# Nanobody changes at a helix-turn-helix domain protein

An aspartate on a target helix sits among side chains from two loops of the starting nanobody. Beside it lies a leucine-rich patch, bordered by charged residues. The target is a helix-turn-helix domain protein, possibly a single domain of a longer chain. All structures here are modeled, and every statement about binding is a prediction drawn from those models, not a measurement.

Target sequence: MTQCERILKYLDEHGSITRAEAMSECGIANFTARVSDLRRDGVALDVETVTQKNRYGETVRFARYRREE

Starting nanobody (VHH): QVKLEESGGGLVQAGGSLRLSCAASERSLSILSVAWFRQAPGAEREFVAVIGWYSGRTYYADSVKGRFTISRDNAKVTVYLQMNNLKREDTAVYFCAVSSRFRLRTPEEAYAYWGQGTQVTVSS

In silico complex, binder last:
Amino acid sequence: MTQCERILKYLDEHGSITRAEAMSECGIANFTARVSDLRRDGVALDVETVTQKNRYGETVRFARYRREE
Amino acid sequence: QVKLEESGGGLVQAGGSLRLSCAASERSLSILSVAWFRQAPGAEREFVAVIGWYSGRTYYADSVKGRFTISRDNAKVTVYLQMNNLKREDTAVYFCAVSSRFRLRTPEEAYAYWGQGTQVTVSS
Repeated sequence: MTQCERILKYLDEHGSITRAEAMSECGIANFTARVSDLRRDGVALDVETVTQKNRYGETVRFARYRREE
Repeated sequence: QVKLEESGGGLVQAGGSLRLSCAASERSLSILSVAWFRQAPGAEREFVAVIGWYSGRTYYADSVKGRFTISRDNAKVTVYLQMNNLKREDTAVYFCAVSSRFRLRTPEEAYAYWGQGTQVTVSS
């Protein structure tokens, strides 16, 4: 199963994916390149920016990619 | 690009069973869901069933629930439609189609690749 296929399976099963989840759950280090590959192949992905505080009180922002509904 | 070939159609008596196959010519990331549609003579094409390629989630038209089962074989890049307890109103040309959408309830216009169809005829 290719890395792109792991992302597609994860999205189909869980509904969304972040870079951290791609590393921890799918073993994918270069998540951004894989998202680019999927979009080039015509896969439709919605994206939202998540804003939250980390354990040090710092504001962090990251992308959450969603399967479309 | 992706070619789909349906097979398994034929003539069957009411109450009988058939298994349709839809084979894809190649594995593509754009195959996220696969659906069966059917068209009776003089009628508009109608949705029958759909399966999410990776999740295996399925959705069926009300008219076929409990009688038809859609499944997939990843190794063969093939989707099946098991049709049990066939009725005369199931007579139609059956088409398979693929979509690059995760959503199973996708408009017909969003299906990018279609097979040429296989005839199913249910007799008395």

Residues are numbered sequentially along each chain, without an antibody numbering scheme. The aspartate is target D12, met by binder Y54, S55 and R57 from CDR2 and F102 from CDR3. Each candidate is built on and compared with the reference, the best design so far, which at first is the starting nanobody.

## 1. L29->V and Y54->E

Here is the call for L29->V with Y54->E: predicted binding is down. In the reference, binder L29 in CDR1 rests against target C4, L8 and D41, while binder Y54 lies across target E5, L8, K9 and D12. The candidate cannot be placed reliably, so its contacts are unknown. Valine has less reach than leucine, and glutamate would bring negative charge near two target acids. Either could be responsible.

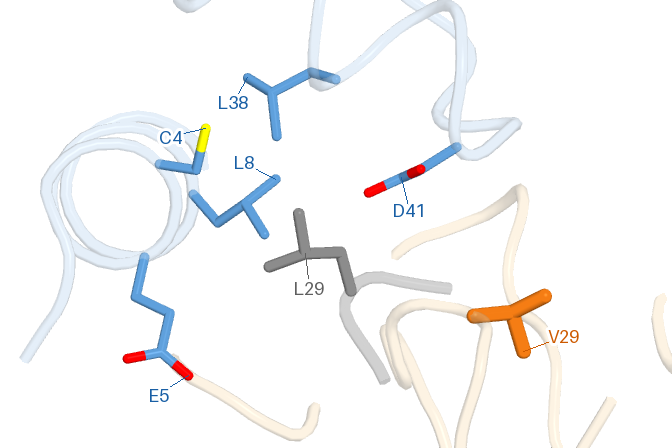
L29->V laid onto the reference pose near target C4, L8 and D41, with the old side chain gray, the new one orange and target residues blue. In every panel, a dashed line is a polar contact in that particular model; the text counts only contacts that most of the models share.

## 2. L32->M

Here L32->M is examined. Binding to the target is predicted to be diminished by it. Binder L32 in CDR1 touches target L8 and V43, both nonpolar. Methionine is also hydrophobic, but unbranched and more flexible, and may fit this spot less snugly. The model settles on no dependable arrangement that could confirm this.

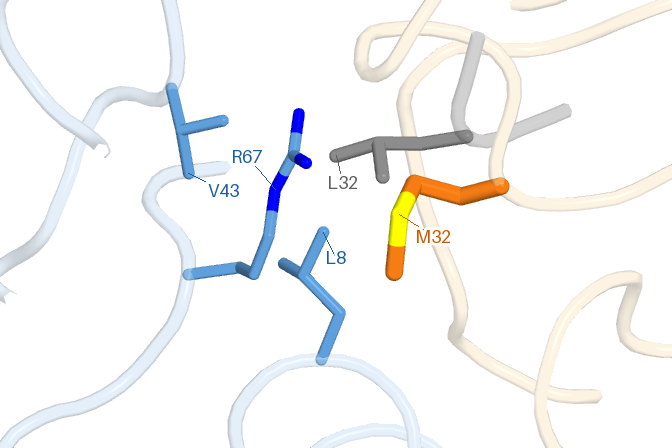
L32->M beside target L8, V43 and R67.

## 3. R27->H

Introduced into this binder, R27->H is a predicted setback for binding. Binder R27 in CDR1 forms a salt bridge with target E5. Histidine is shorter and mostly uncharged at neutral pH, so it is probably a poorer partner for the glutamate. Where the changed binder sits is uncertain.

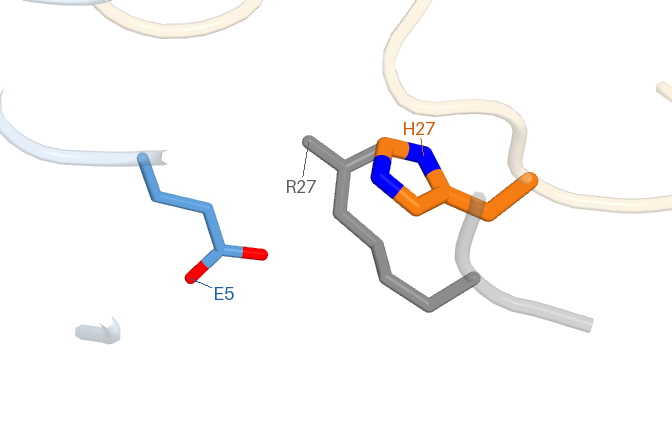
R27->H near target E5.

## 4. Y54->H

Y54->H is a loss for predicted binding. The binder's tyrosine spans target E5, L8, K9 and D12 along the helix. Histidine keeps an aromatic ring, but a smaller and more polar one, which may cover the leucine and the lysine's carbon chain less well. No trustworthy pose emerges.

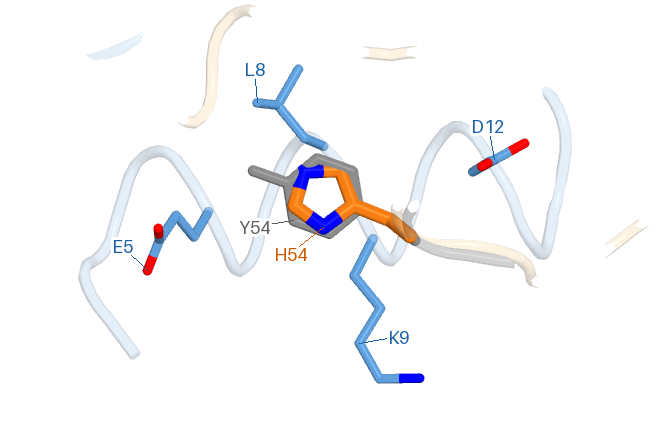
Y54->H laid onto the reference pose, with target E5, L8, K9 and D12.

## 5. L32->F

Here is the call for L32->F: modeled binding is down. Phenylalanine puts a broad, rigid ring where the binder's leucine meets target L8 and V43, and the docking becomes unreliable. Since methionine also fares worse, shape seems to matter here beyond hydrophobicity alone.

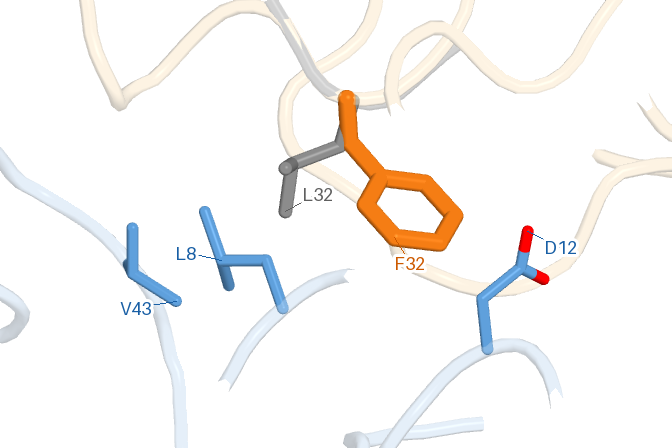
L32->F with target L8, D12 and V43.

## 6. L29->I and L32->F

Here L29->I and L32->F are examined together. Predicted binding is diminished by the pair. Both binder leucines touch target L8 in the reference, and the candidate's contacts cannot be read with confidence. Isoleucine branches closer to the backbone, which could alter the fit against target C4 and D41. However, L32->F is unfavorable by itself, so this shows only that isoleucine does not rescue it.

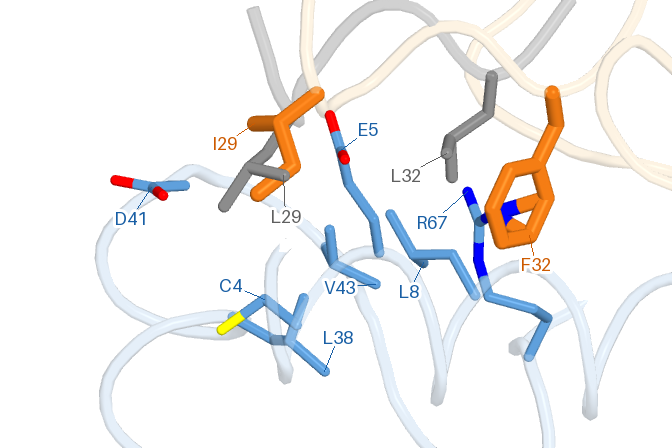
L29->I and L32->F among target C4, L8, D41 and V43.

## 7. S100->L

Introduced into this binder, S100->L is expected to be a setback for binding. Binder S100 in CDR3 only grazes the target loop of G42, V43 and A44. A leucine might crowd that loop or disturb CDR3 itself, though the model offers no firm placement to tell these apart. The starting design remains the reference.

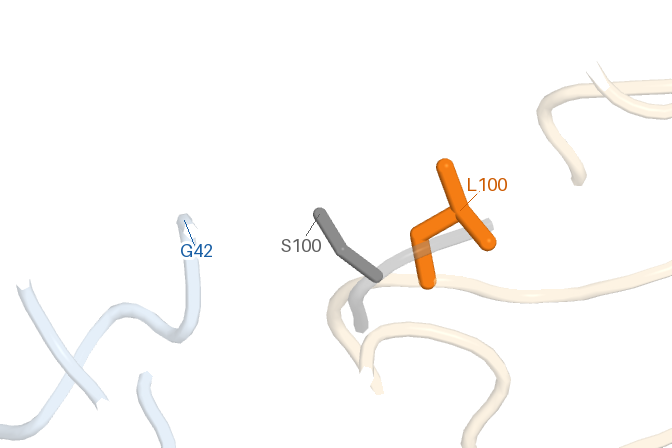
S100->L near target G42.

## 8. S55->Y and F102->W

S55->Y with F102->W is a gain for predicted binding. Binder Y55 gives up the serine's side-chain hydrogen bond to target D12, keeps the one from its backbone, and lies against both D12 and E13. Binder W102 retains the phenylalanine's contacts with target L8, L11, D12 and R67, extends to V43 and E68, and hydrogen-bonds to the backbone of A44. Tryptophan suits such a spot, offering a wide nonpolar face and a ring NH that phenylalanine lacks.

CDR1 adjusts too: binder S30 now meets target G42, while binder L29 leaves target C4 and binder L32 leaves target L8. The credit cannot be divided between the changes, and both carry forward into the new reference.

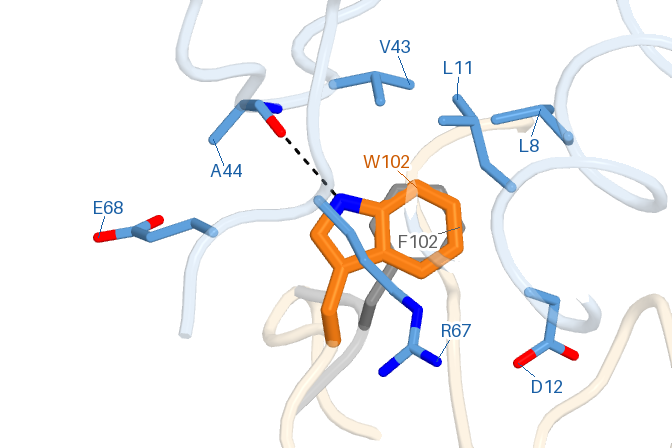
F102->W surrounded by target L8, L11, D12, V43, A44, R67 and E68.

## 9. G52->S

Here is the call for G52->S: predicted binding is up by a large margin. Binder G52 in CDR2 has no side chain and scarcely reaches target D12. Serine adds a hydroxyl that hydrogen-bonds to it. The likely advantage is another partner for the aspartate at little cost in space, and replacing glycine may also steady the loop. This candidate becomes the reference.

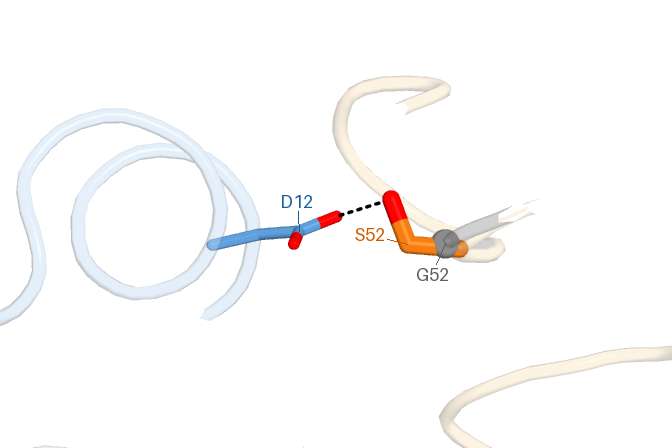
G52->S next to target D12.

## 10. Y55->R

Here Y55->R is examined. Binding to the target is predicted to be greatly diminished by it. In the current reference, binder Y55 covers target D12 and E13, hydrogen-bonds to E13, and bonds to D12 through its backbone. Arginine looks like a match for two acids, yet it yields no credible pose. Its charge apparently cannot make up for the tyrosine's flat ring and hydroxyl.

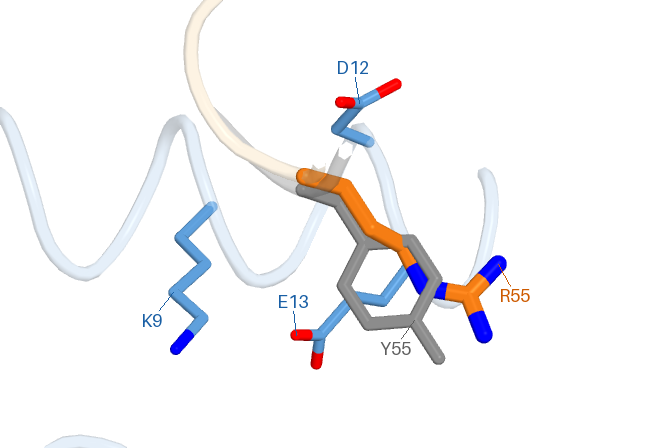
Y55->R with target K9, D12 and E13.

## 11. R27->H and Y55->S

Introduced into this binder, R27->H with Y55->S is a major setback for modeled binding. Binder H27 makes a hydrogen bond to target E5 in place of the salt bridge. Binder S55 still touches target D12 and E13, but trades the hydrogen bond to E13 for one to D12.

Nearby, the bond from the binder's Y54 backbone to target D12 disappears, as does the bond from binder R57 to the D12 backbone. Binder L29 regains target C4. A weaker charge pairing and a looser CDR2 could both contribute.

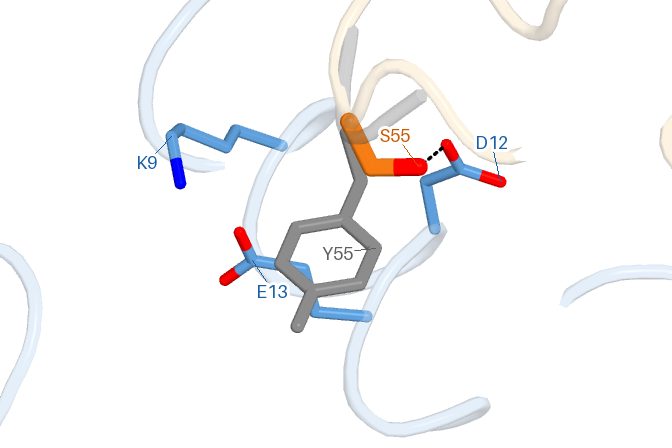
Y55->S with target K9, D12 and E13.

## 12. S28->I

S28->I is a large loss for predicted binding. Neither serine nor isoleucine at this CDR1 position holds a lasting contact with the target. The one difference seen is in CDR2, where the backbone of binder Y54 loses its hydrogen bond to target D12. An indirect shift in the loops is possible, but the contacts do not explain so large a drop.

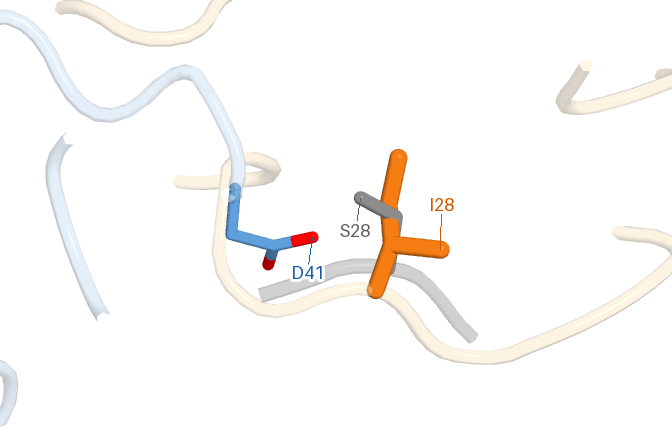
S28->I with target D41.

## 13. S30->G and Y54->A

Here is the call for S30->G with Y54->A: computed binding is sharply down. Binder S30 rests on target G42, and binder Y54 covers target E5, L8 and K9. Alanine removes the ring from that stretch of helix, while glycine removes a side chain and may loosen CDR1. The candidate's position is unresolved, and neither change can be singled out.

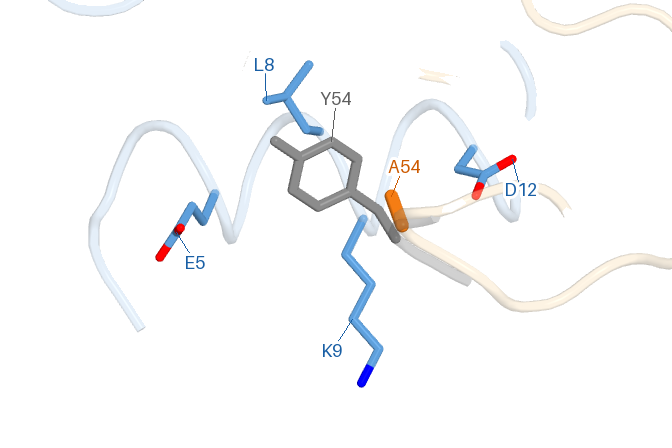
Y54->A laid onto the reference pose, with target E5, L8, K9 and D12.

## 14. G56->R and W102->F

Here G56->R and W102->F are examined. Predicted binding is strongly diminished by the combination. Binder R56 in CDR2 only brushes target D12, as the glycine does, and forms no salt bridge. Binder F102 keeps target L11, D12 and R67, but loses L8, V43, E68 and the hydrogen bond to the A44 backbone.

Binder L32 returns to target L8, while the binder's S30 contact with target G42 and its Y55 hydrogen bond to target E13 vanish. The smaller footprint at position 102 is a plausible cause, though losing the glycine may also strain CDR2.

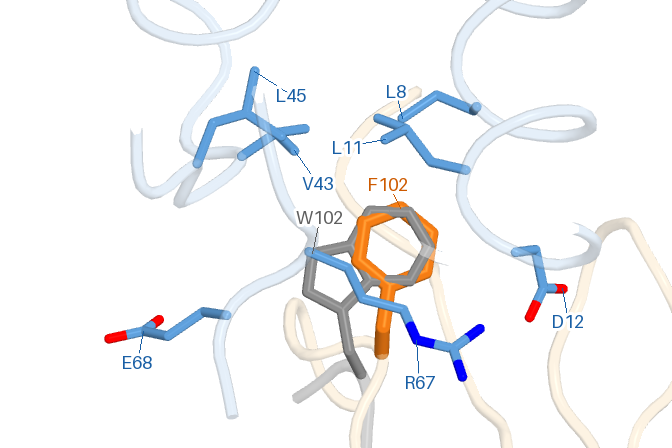
W102->F among target L8, L11, D12, V43, R67 and E68.

## 15. G56->P

Introduced into this binder, G56->P is a setback for predicted binding. The glycine's faint contact with target D12 goes, and so do the hydrogen bonds from binder S52 to target D12 and from binder Y55 to target E13. Proline restricts the backbone, so it probably bends CDR2 away from the shape that lines up these neighbors.

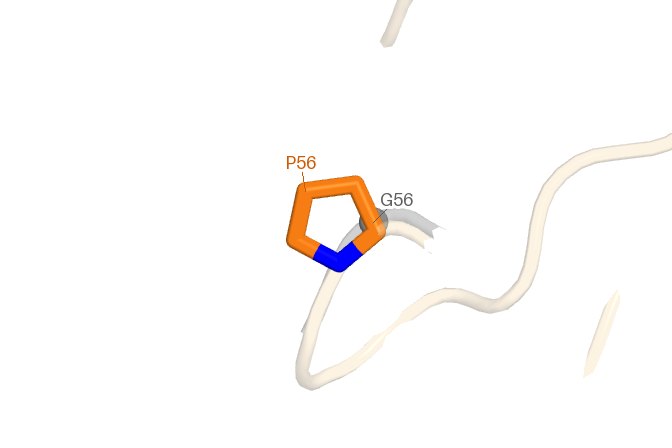
G56->P, with no target residue close enough to be drawn.

## 16. S52->D

S52->D is predicted to be a heavy loss for binding. The binder's serine can donate a hydrogen bond to target D12, whereas a charged aspartate cannot and would face a like charge. Repulsion is a reasonable inference, although the candidate has no reliable pose. Of glycine, serine and aspartate, only serine offers a side-chain donor.

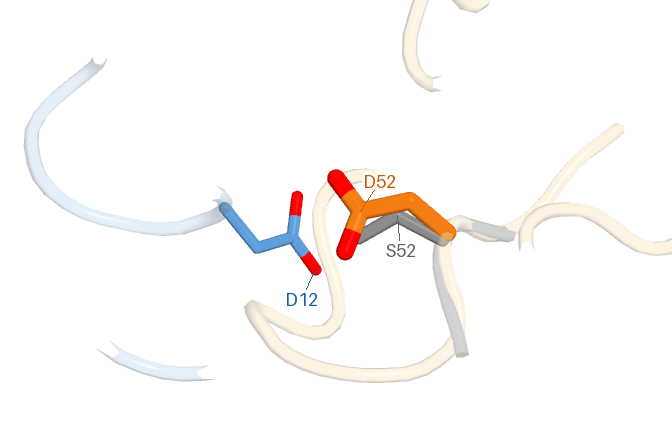
S52->D laid onto the reference pose beside target D12.

## 17. Y54->D and Y55->F

Here is the call for Y54->D with Y55->F: expected binding is far down. Aspartate replaces the binder's ring over target E5, L8 and K9 with a short acid near target E5 and D12. Phenylalanine keeps a ring at binder position 55 but lacks the hydroxyl for bonding to target E13. Both are plausible costs, and the complex is too uncertain to separate them.

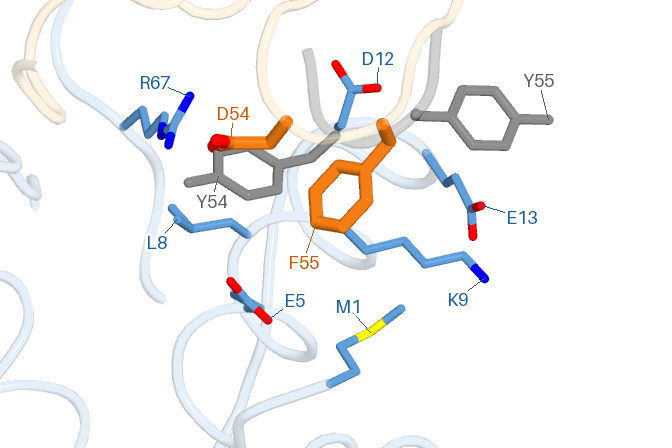
Y54->D and Y55->F near target E5, L8, K9, D12 and E13.

## 18. Y55->H and R57->K

Here Y55->H and R57->K are examined. Modeled binding is greatly diminished by the pair. Binder R57 forms a salt bridge with target D12 and hydrogen-bonds to its backbone, despite lying near the like charge of target R67. Lysine keeps the charge but may not serve both roles, and histidine has less reach than binder Y55 toward target E13. With no convincing placement, the share of each stays open.

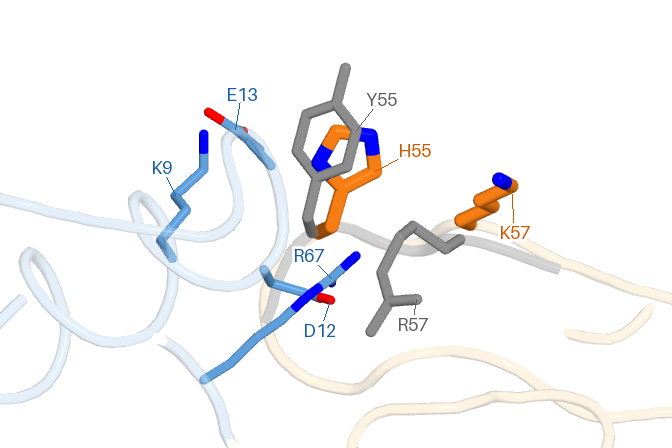
Y55->H and R57->K with target K9, D12, E13 and R67.

## 19. S30->N and Y54->H

Introduced into this binder, S30->N with Y54->H is a severe setback for predicted binding. Asparagine adds bulk where binder S30 meets target G42, and histidine shrinks the binder's ring over target E5, L8 and K9. The model cannot seat the candidate with confidence. Y54->H alone is unfavorable in the starting design, which makes it a likely contributor, but the asparagine's effect is unknown.

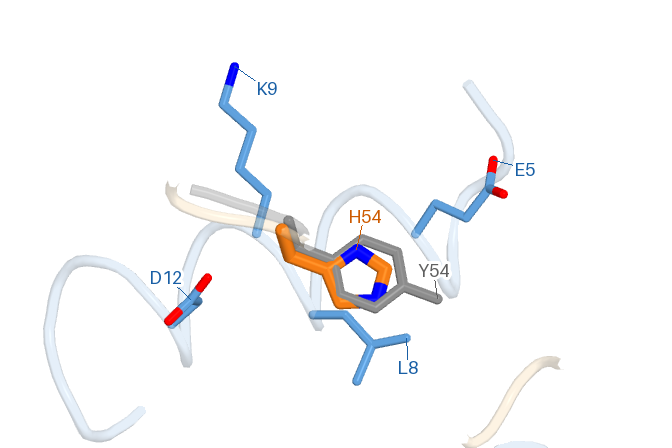
Y54->H laid onto the reference pose, with target E5, L8, K9 and D12.

## The resulting design

The best design is candidate 9, which carries G52->S, S55->Y and F102->W. It is predicted to bind far better than the starting nanobody, and its modeled interface is moderately confident.

Final sequence: QVKLEESGGGLVQAGGSLRLSCAASERSLSILSVAWFRQAPGAEREFVAVISWYYGRTYYADSVKGRFTISRDNAKVTVYLQMNNLKREDTAVYFCAVSSRWRLRTPEEAYAYWGQGTQVTVSS

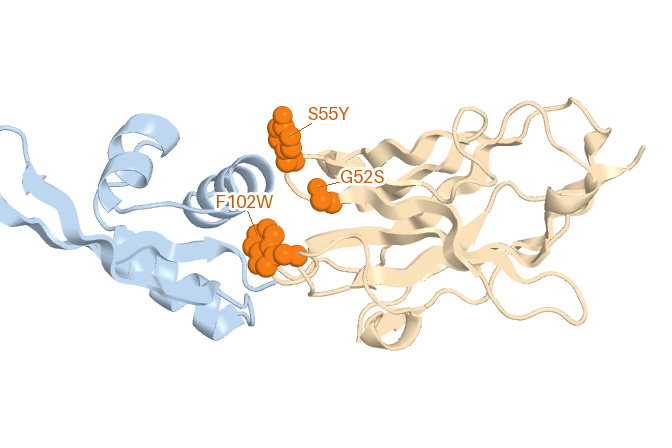
The whole final complex, with the target pale blue, the binder pale orange and the side chains that differ from the start as orange spheres.

## What this target wants from a binder

The predictions favor surrounding target D12 with hydrogen-bond donors from CDR2: a small hydroxyl at binder position 52, an arginine at 57, and the backbone at 54 and 55. Serine at 52 is the clearest gain, since it is made alone.

They also favor large aromatic side chains. Binder Y54 covers target E5, L8 and K9, and binder Y55 reaches target E13. Binder W102 spans the nonpolar patch of target L8, L11 and V43 and bonds to the A44 backbone, though its benefit is seen only alongside other changes. In CDR1, the models favor an arginine at 27 for target E5 and keeping the leucines at 29 and 32.

The predictions argue against acids near target D12, smaller residues at binder position 54, arginine at 55 and proline at 56. Methionine or phenylalanine at 32, isoleucine at 28 and leucine at 100 are also disfavored, so even positions with little or no target contact are not free to vary.